# A nanobody against a Nocardiaceae nucleotidyltransferase family protein

A tryptophan on a helix near the C terminus is the landmark of this site on a nucleotidyltransferase family protein from Nocardiaceae. The surface continues across a largely nonpolar N-terminal loop to the edge of another helix.

Target sequence: MTVGHRSAVVLAAGDSRRLGVPKQLLPYRETTLLGATLDMVRSCGFDQIVMTLGKDAEAVRDQVDLAGLDAIEVEDSGSGCGSSLRSAVAAVDRRAGGLVLFLGDQPGIATSTVRRLLTQAEDGEGTSAQIVVTRYRGHAGHPFWLDRSVFPAVIRLRGDKGLWKLIASGRFGTATLEVDTAVPPDVDTWDDYLDLLSAAPT

Starting nanobody: EVQLVESGGGLVQPGGSLRLSCAASGYTGSFLAMGWYRQAPGKGREFVAAITLLGITFYADSVKGRFTISRDNSKNTVYLQMNSLRAEDTAVYYCAADSPDPRDSEYWGQGTQVTVSS

Predicted structure:
């Protein structure tokens, strides 16, 4: 039974580089970091996947299979994730009651975690949660669920930490999805990238 | 101990060609990326070209179409073929390599001089 239109947002417009190589295109196993992340997201059964791209959009389109994605090039990629989220939220299909938010560099997120997040968000059991945060043994991380009612506030976010500040503010009903696994590596640092290279895929 | 050793620099006339090589020693794995930077006198170090372990290449706009980067993963060696050289390409060229271990810094060679002069 379909419980509604399911939209994912993947933020991949960042300007991070290593030796002149965009982070999205660094090797991960037999593919790129972004390619592996998209493989994981595609396996989750979303009706729509919106992805933001920055100044490396041409290189990404050349190297990563974007078939079936709503790829959006963000003109001001240097202003932080706020402009990426603003552009992405505007592209979310109006049939979707919310979105699941991913970063473009986290291929280690388990598809079972994503399905549990969607189930919790769609059931509404015992909560009026407008935000669902995934917690890995006490550590908050992606993915997030953002109800459509949160979109006006998300559009106004500034800086890379704005979403976390919004969640911490208490303005919106917030619940957690507790996951008994280690935090998937955050590949914004080399420590996280090395951990991804060392980990076996499921 | 990881060491990067560049070779192939020298003096060349405008329009000429040079091929730079950089061999890594003291590292048994594969670098995720290898590349070239350059620094002219009085200027900062600037990106020239990079190549990933998957063979994906990146070039600075100023060298696109004239320079070609390649690598031999079995030898941890990177090459830079420089064609149609111009006076503005005069610089010290540095090899760089990026380890999969983020606790390791980027590795840099000592540099090789390229001089384009009539």
């Amino acid at each position: 039974m379909t419980v509604g239109h399911r939209s994912a947002v993947v933020l991949a417009a960042g300007d991070s580089r290593r030796l002149g190589v965009p982070k999205q295109l660094l090797p991960y196993r037999e593919t790129t970091l972004l390619g592996a992340t998209l493989d994981m997201v595609r396996s989750c059964g979303f009706d729509q996947i919106v992805m933001t791209l920055g100044k490396d959009a041409e290189a990404v389109r050349d190297q990563v299979d974007l078939a079936g994605l709503d790829a959006i090039e963000v003109e001001d990629s240097g202003s932080g994730c706020g402009s990426s989220l603003r552009s992405a939220v505007a592209a979310v299909d109006r049939r979707a009651g919310g979105l699941v938010l991913f970063l473009g560099d986290q291929p280690g997120i388990a598809t079972s975690t994503v399905r549990r997040l969607l189930t919790q968000a769609e059931d509404g059991e015992g909560t009026s949660a407008q935000i669902v945060v995934t917690r890995y043994r006490g550590h908050a991380g992606h993915p997030f669920w953002l109800d459509r009612s949160v979109f006006p506030a998300v559009i106004r976010l500034r800086g890379d930490k704005g979403l976390w500040k919004l969640i911490a503010s208490g303005r919106f009903g917030t619940a957690t999805l507790e996951v008994d696994t280690a935090v998937p590596p955050d590949v914004d640092t080399w420590d996280d990238y090395l951990d991804l290279l060392s980990a076996a895929p499921t | 101990e990881v060491q990067l050793v560049e070779s192939g620099g020298g003096l060349v006339q405008p329009g000429g060609s040079l091929r730079l090589s950089c061999a890594a020693s003291g590292y048994t794995g594969s670098f995720l990326a290898m590349g070239w930077y350059r620094q002219a006198p009085g200027k900062g170090r600037e990106f020239v070209a990079a190549i990933t372990l998957l063979g994906i290449t990146f070039y600075a706009d100023s060298v696109k179409g004239r320079f070609t980067i390649s690598r031999d993963n079995s030898k941890n060696t990177v090459y830079l073929q420089m064609n149609s050289l111009r006076a503005e390409d005069t610089a010290v060229y540095y090899c760089a390599a990026d380890s999969p271990d983020p606790r390791d810094s980027e590795y840099w060679g000592q540099g090789t001089q390229v001089t384009v002069s009539s």

All structures and outcomes here are computed from models of the interface, not measured. Numbering runs sequentially along each chain, without an antibody scheme.

At the start, the binder's CDR1 and CDR3 meet target Trp190 and its helix. CDR2 and the framework cover the target loop from Leu19 to Thr32. Each candidate is built on the running best and compared with it.

## F58T

With F58T, predicted binding is far weaker. Binder Phe58, in CDR2, lies against target Val21, Pro22 and Leu25, and the threonine variant has no reliable placement. A short, polar side chain probably covers too little of this greasy patch.

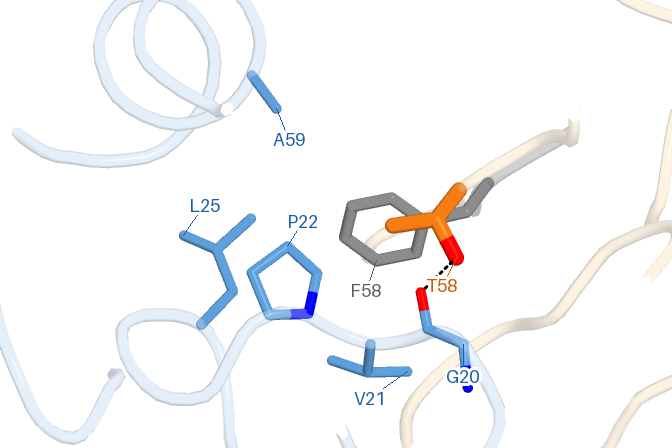
F58T near target Val21, Pro22 and Leu25, with the old side chain gray, the new one orange and target residues blue. Only one of the repeated predictions is pictured each time, with dashes for its possible hydrogen bonds; some don't hold up in repeat predictions, and the text doesn't count them.

## L32F/L54V/P100V

L32F/L54V/P100V also weakens predicted binding sharply. Binder Leu32 in CDR1 normally meets target Trp190, Tyr193 and Leu197, while Leu54 in CDR2 covers target Pro27, Thr31 and Thr32. Pro100 in CDR3 only grazes target Leu194. The modelled complex becomes uncertain, and the three mutations cannot be separated here.

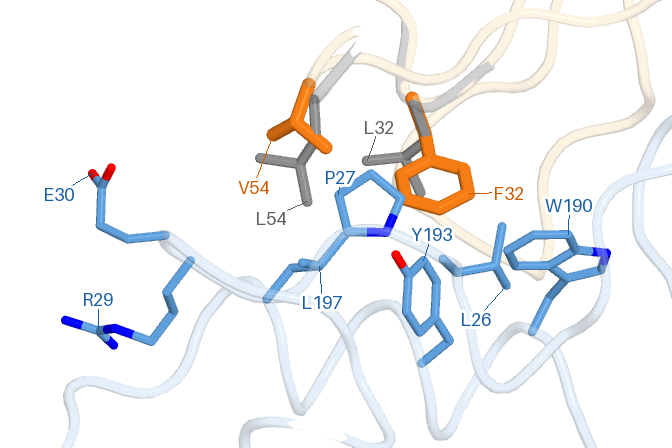
L32F and L54V laid onto the earlier design's pose, near target Pro27, Trp190, Tyr193 and Leu197.

## L53F/F58Y/D101E

For L53F/F58Y/D101E, predicted binding is much weaker. Binder Leu53 and Asp101 only brush target Pro27 and Leu194, respectively, whereas tyrosine at 58 brings a hydroxyl to the nonpolar patch around target Val21. That hydroxyl or the bulk at 53 could be responsible, but no dependable arrangement emerges to tell us.

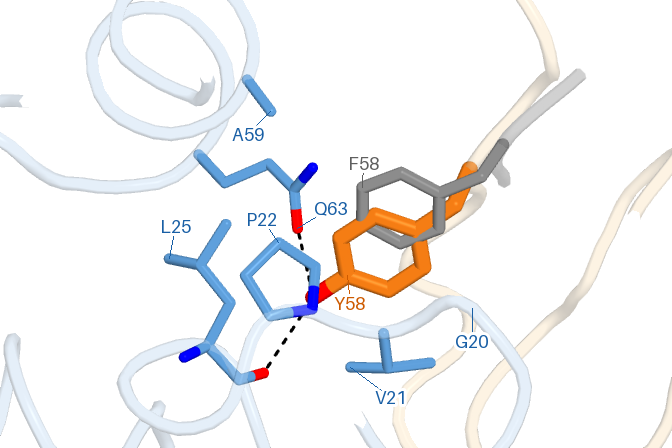
F58Y with target Val21, Pro22, Leu25 and Gln63.

## L32F

L32F alone makes predicted binding far weaker. The binder's leucine fits against target Trp190, Tyr193 and Leu197, but with phenylalanine the docking is unresolved. Both are hydrophobic, so I suspect the rigid ring is the wrong shape. This mutation could by itself account for the earlier L32F/L54V/P100V result.

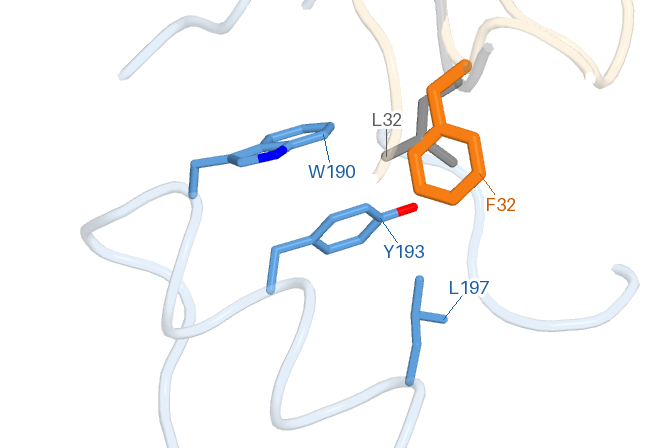
L32F beside target Trp190, Tyr193 and Leu197.

## P102A

Predicted binding drops steeply with P102A. Binder Pro102, in CDR3, rests on target Asp191 and Leu194, and the alanine variant finds no convincing position. Alanine may give up contact with the helix and loosen the loop while offering nothing in return.

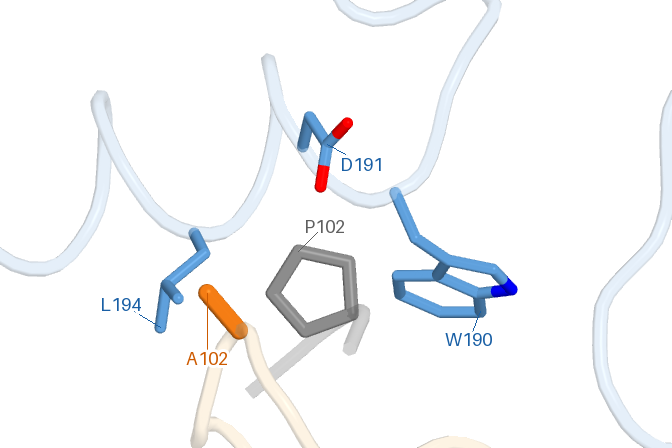
P102A laid onto the earlier design's pose, beside target Trp190, Asp191 and Leu194.

## L32T/D98N/P102F

L32T/D98N/P102F gives much weaker predicted binding. Threonine shortens the binder's nonpolar contact at 32, and phenylalanine replaces the compact proline at 102. In CDR3, asparagine removes the charge with which Asp98 pairs with target Arg18. Any of these could matter, and the model is too uncertain to apportion blame.

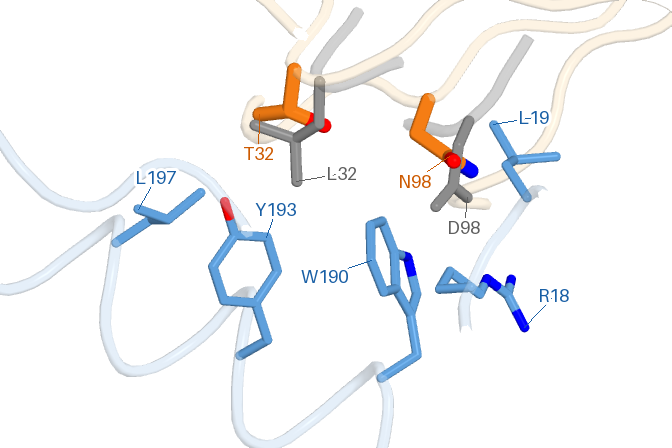
L32T and D98N with target Arg18, Leu19, Trp190, Tyr193 and Leu197.

## A50L

A50L leaves predicted binding far weaker. Binder Ala50, at the start of CDR2, makes only glancing contact with target Leu19 and Val21. Leucine suits those neighbours chemically, yet the variant cannot be placed reliably, which suggests there is no room for it.

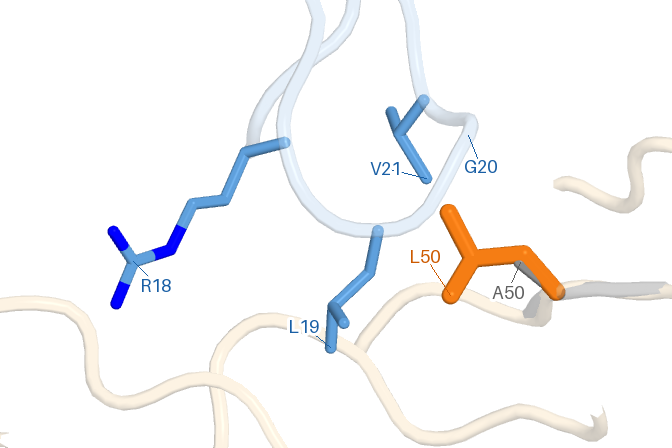
A50L laid onto the earlier design's pose, next to target Leu19, Gly20 and Val21.

## D98L

With D98L, predicted binding is stronger, and this candidate replaces the starting design as the running best. Binder Leu98 touches target Arg18, Leu19 and Trp190, as aspartate did, but gives up the salt bridge to Arg18. Elsewhere, binder Ser105 gains a hydrogen bond to target Trp190, and Trp108 reaches target Leu19.

Leucine, an indole and the aliphatic stem of arginine make a fairly greasy setting. Burying a carboxylate there probably costs more than the salt bridge repays.

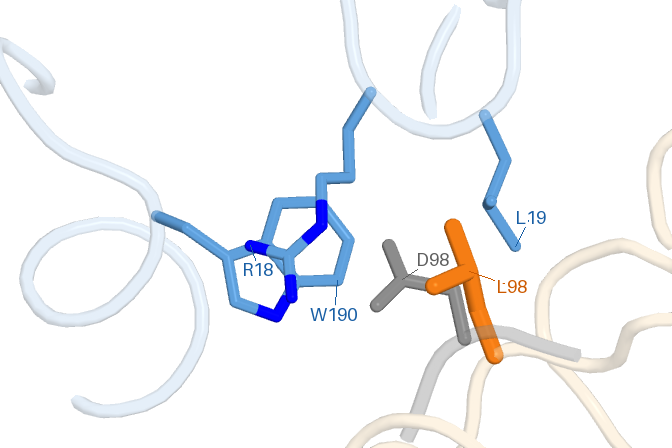
D98L among target Arg18, Leu19 and Trp190.

## F58I/A96I/P100F

Adding F58I/A96I/P100F makes predicted binding weaker. Binder Ile58 keeps target Val21 and Pro22 but loses Leu25. In CDR3, Ile96 meets target Leu19 as alanine did, and Phe100 settles against target Leu197.

Binder Lys64 gains a salt bridge with target Glu58, while binder Trp108 leaves target Leu19. The gains apparently fail to cover the losses, though no single mutation can be blamed.

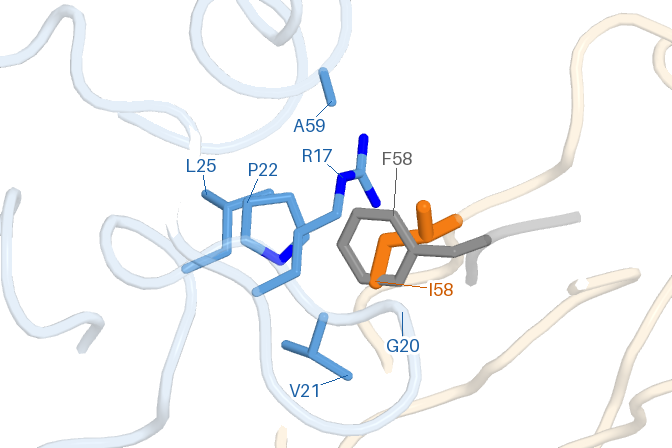
F58I with target Val21, Pro22 and Leu25.

## T52K

Predicted binding is far weaker with T52K. Binder Thr52, in CDR2, sits against target Val21 and Pro27, and lysine leaves the complex poorly defined. A long, charged side chain is probably hard to accommodate beside these nonpolar residues.

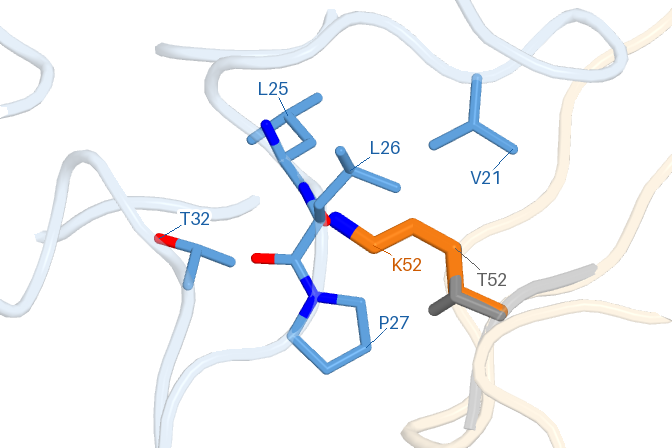
T52K laid onto the earlier design's pose, near target Val21, Leu25 and Pro27.

## A33I

A33I strengthens predicted binding and joins D98L in the running best. In CDR1, binder Ala33 hardly reaches target Val21, whereas isoleucine contacts Arg18, Leu19 and Val21. Framework Tyr37 also gains a hydrogen bond to the backbone of target Leu19.

In exchange, binder Leu32 and Ser105 lose their contact and hydrogen bond, respectively, with target Trp190, and Ala96 leaves target Leu19. The likely benefit is that isoleucine fills spare space against the loop.

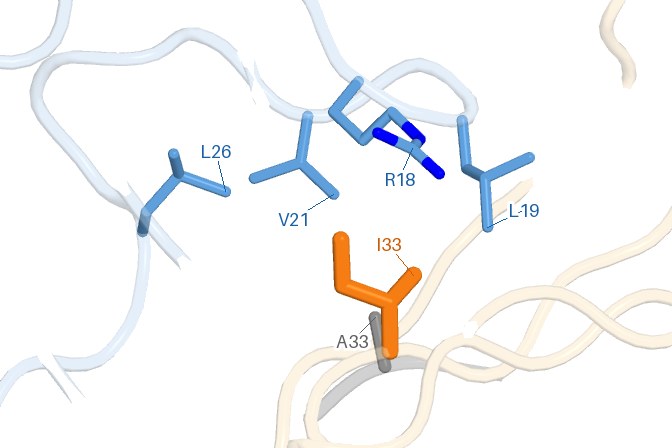
A33I with target Arg18, Leu19, Val21 and Leu26.

## L32A/L54M/S105K

L32A/L54M/S105K produces much weaker predicted binding. Binder Ala32 loses target Tyr193 and Leu197 and merely skims Pro27. Met54 keeps target Thr31 and picks up Glu30, but releases Pro27 and Thr32. Lys105 finds no consistent partner, where serine lightly touched target Arg18 and Leu194.

Binder Ala96 regains target Leu19, but the thinner packing at 32 and 54 plausibly outweighs that.

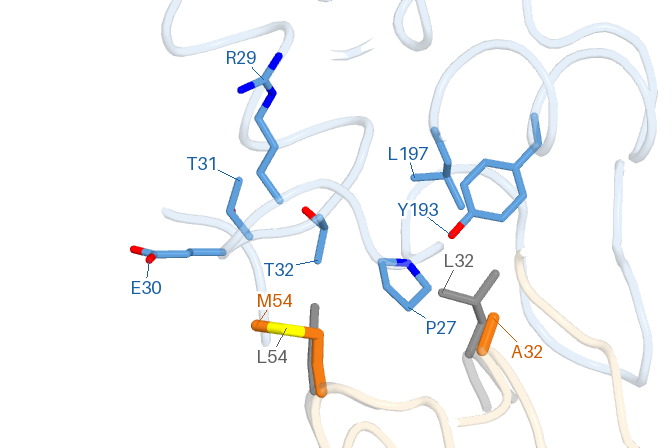
L54M and L32A with target Pro27, Glu30, Thr31, Thr32, Tyr193 and Leu197.

## L54V/F58I/L98I

With L54V/F58I/L98I, predicted binding is essentially unchanged, so the running best stays. Binder Val54 holds target Pro27 and trades Thr31 and Thr32 for Glu30. Ile58 again loses target Leu25, which binder Ile56 now covers. Ile98 reaches target Arg18, Leu19 and Trp190, where Leu98 in the running best holds only Arg18.

Binder Leu32 shifts from target Tyr193 to Trp190, and Tyr37 moves its hydrogen bond from the backbone of target Leu19 to that of Gly20. These exchanges seem to balance, so an aromatic ring at 58 is not essential in this combination.

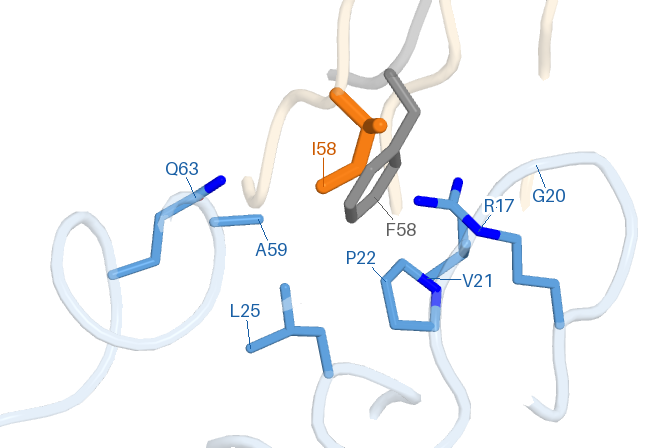
F58I with target Gly20, Val21, Pro22, Leu25 and Gln63.

## L53I/P102R/D104Q

Predicted binding is stronger with L53I/P102R/D104Q, and all three mutations enter the running best. Binder Ile53 sits more firmly on target Pro27 than leucine did. Pro102 by now only grazes target Leu194, but arginine lies against it and forms a salt bridge with target Asp195. Neither aspartate nor glutamine at 104 has a lasting target contact.

Binder Ser105 again hydrogen-bonds to target Trp190 and also nestles against it, while Ile33 loses its contact and Tyr37 its hydrogen bond with target Leu19. Arginine's nonpolar stem and charged tip suit this helix, although its contribution is not isolated.

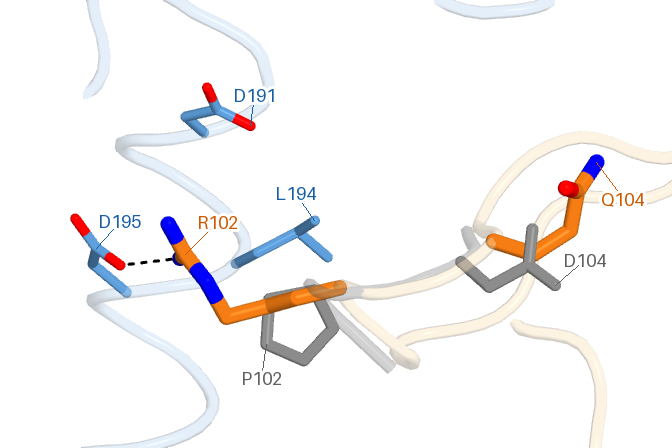
P102R and D104Q with target Asp191, Leu194 and Asp195.

## I53D

I53D weakens predicted binding and is not kept. Binder Asp53 still touches target Pro27, and binder Leu32 gains contact with that proline too, so lost contacts do not explain the result. More likely, a carboxylate pays to shed water beside a ring that offers no hydrogen-bond donor.

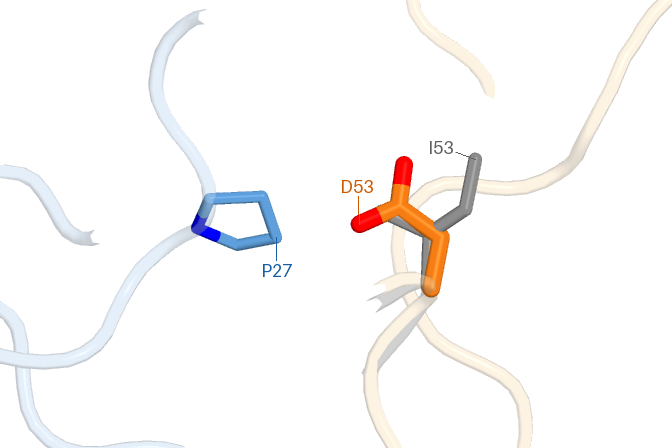
I53D beside target Pro27.

## The resulting design

The best design overall carries A33I/L53I/D98L/P102R/D104Q. Its predicted binding is far stronger than that of the start, and its interface is modelled with confidence, including a salt bridge from binder Glu106 to target Arg18.

Final nanobody: EVQLVESGGGLVQPGGSLRLSCAASGYTGSFLIMGWYRQAPGKGREFVAAITILGITFYADSVKGRFTISRDNSKNTVYLQMNSLRAEDTAVYYCAALSPDRRQSEYWGQGTQVTVSS

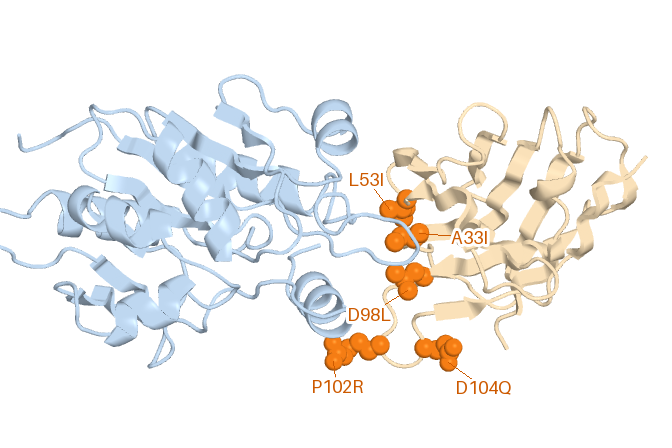
The whole final complex, with the target pale blue, the binder pale orange and side chains that differ from the start as orange spheres.

## What this target wants

The predictions favor well-fitted nonpolar side chains along the target loop. That means isoleucine at binder 33 against Val21, aliphatic residues at 53 and 54 around Pro27, and phenylalanine at 58 over Val21, Pro22 and Leu25, with isoleucine tolerated in one combination. Framework Tyr37 and Phe47 cover target Leu19 and Gly20, and binder positions 50 and 52 appear to need small residues.

Toward the target's C-terminal helix, the predictions favor leucine at binder 32 against Tyr193 and Leu197, and an aliphatic residue at 98 among Arg18, Leu19 and Trp190. In the best model, polar contacts come from binder Arg102 to Asp195, Ser105 to Trp190 and Glu106 to Arg18.

The models argue against charge at binder 52, 53 and 98, added bulk at 32 and 50, threonine at 58 and alanine at 102.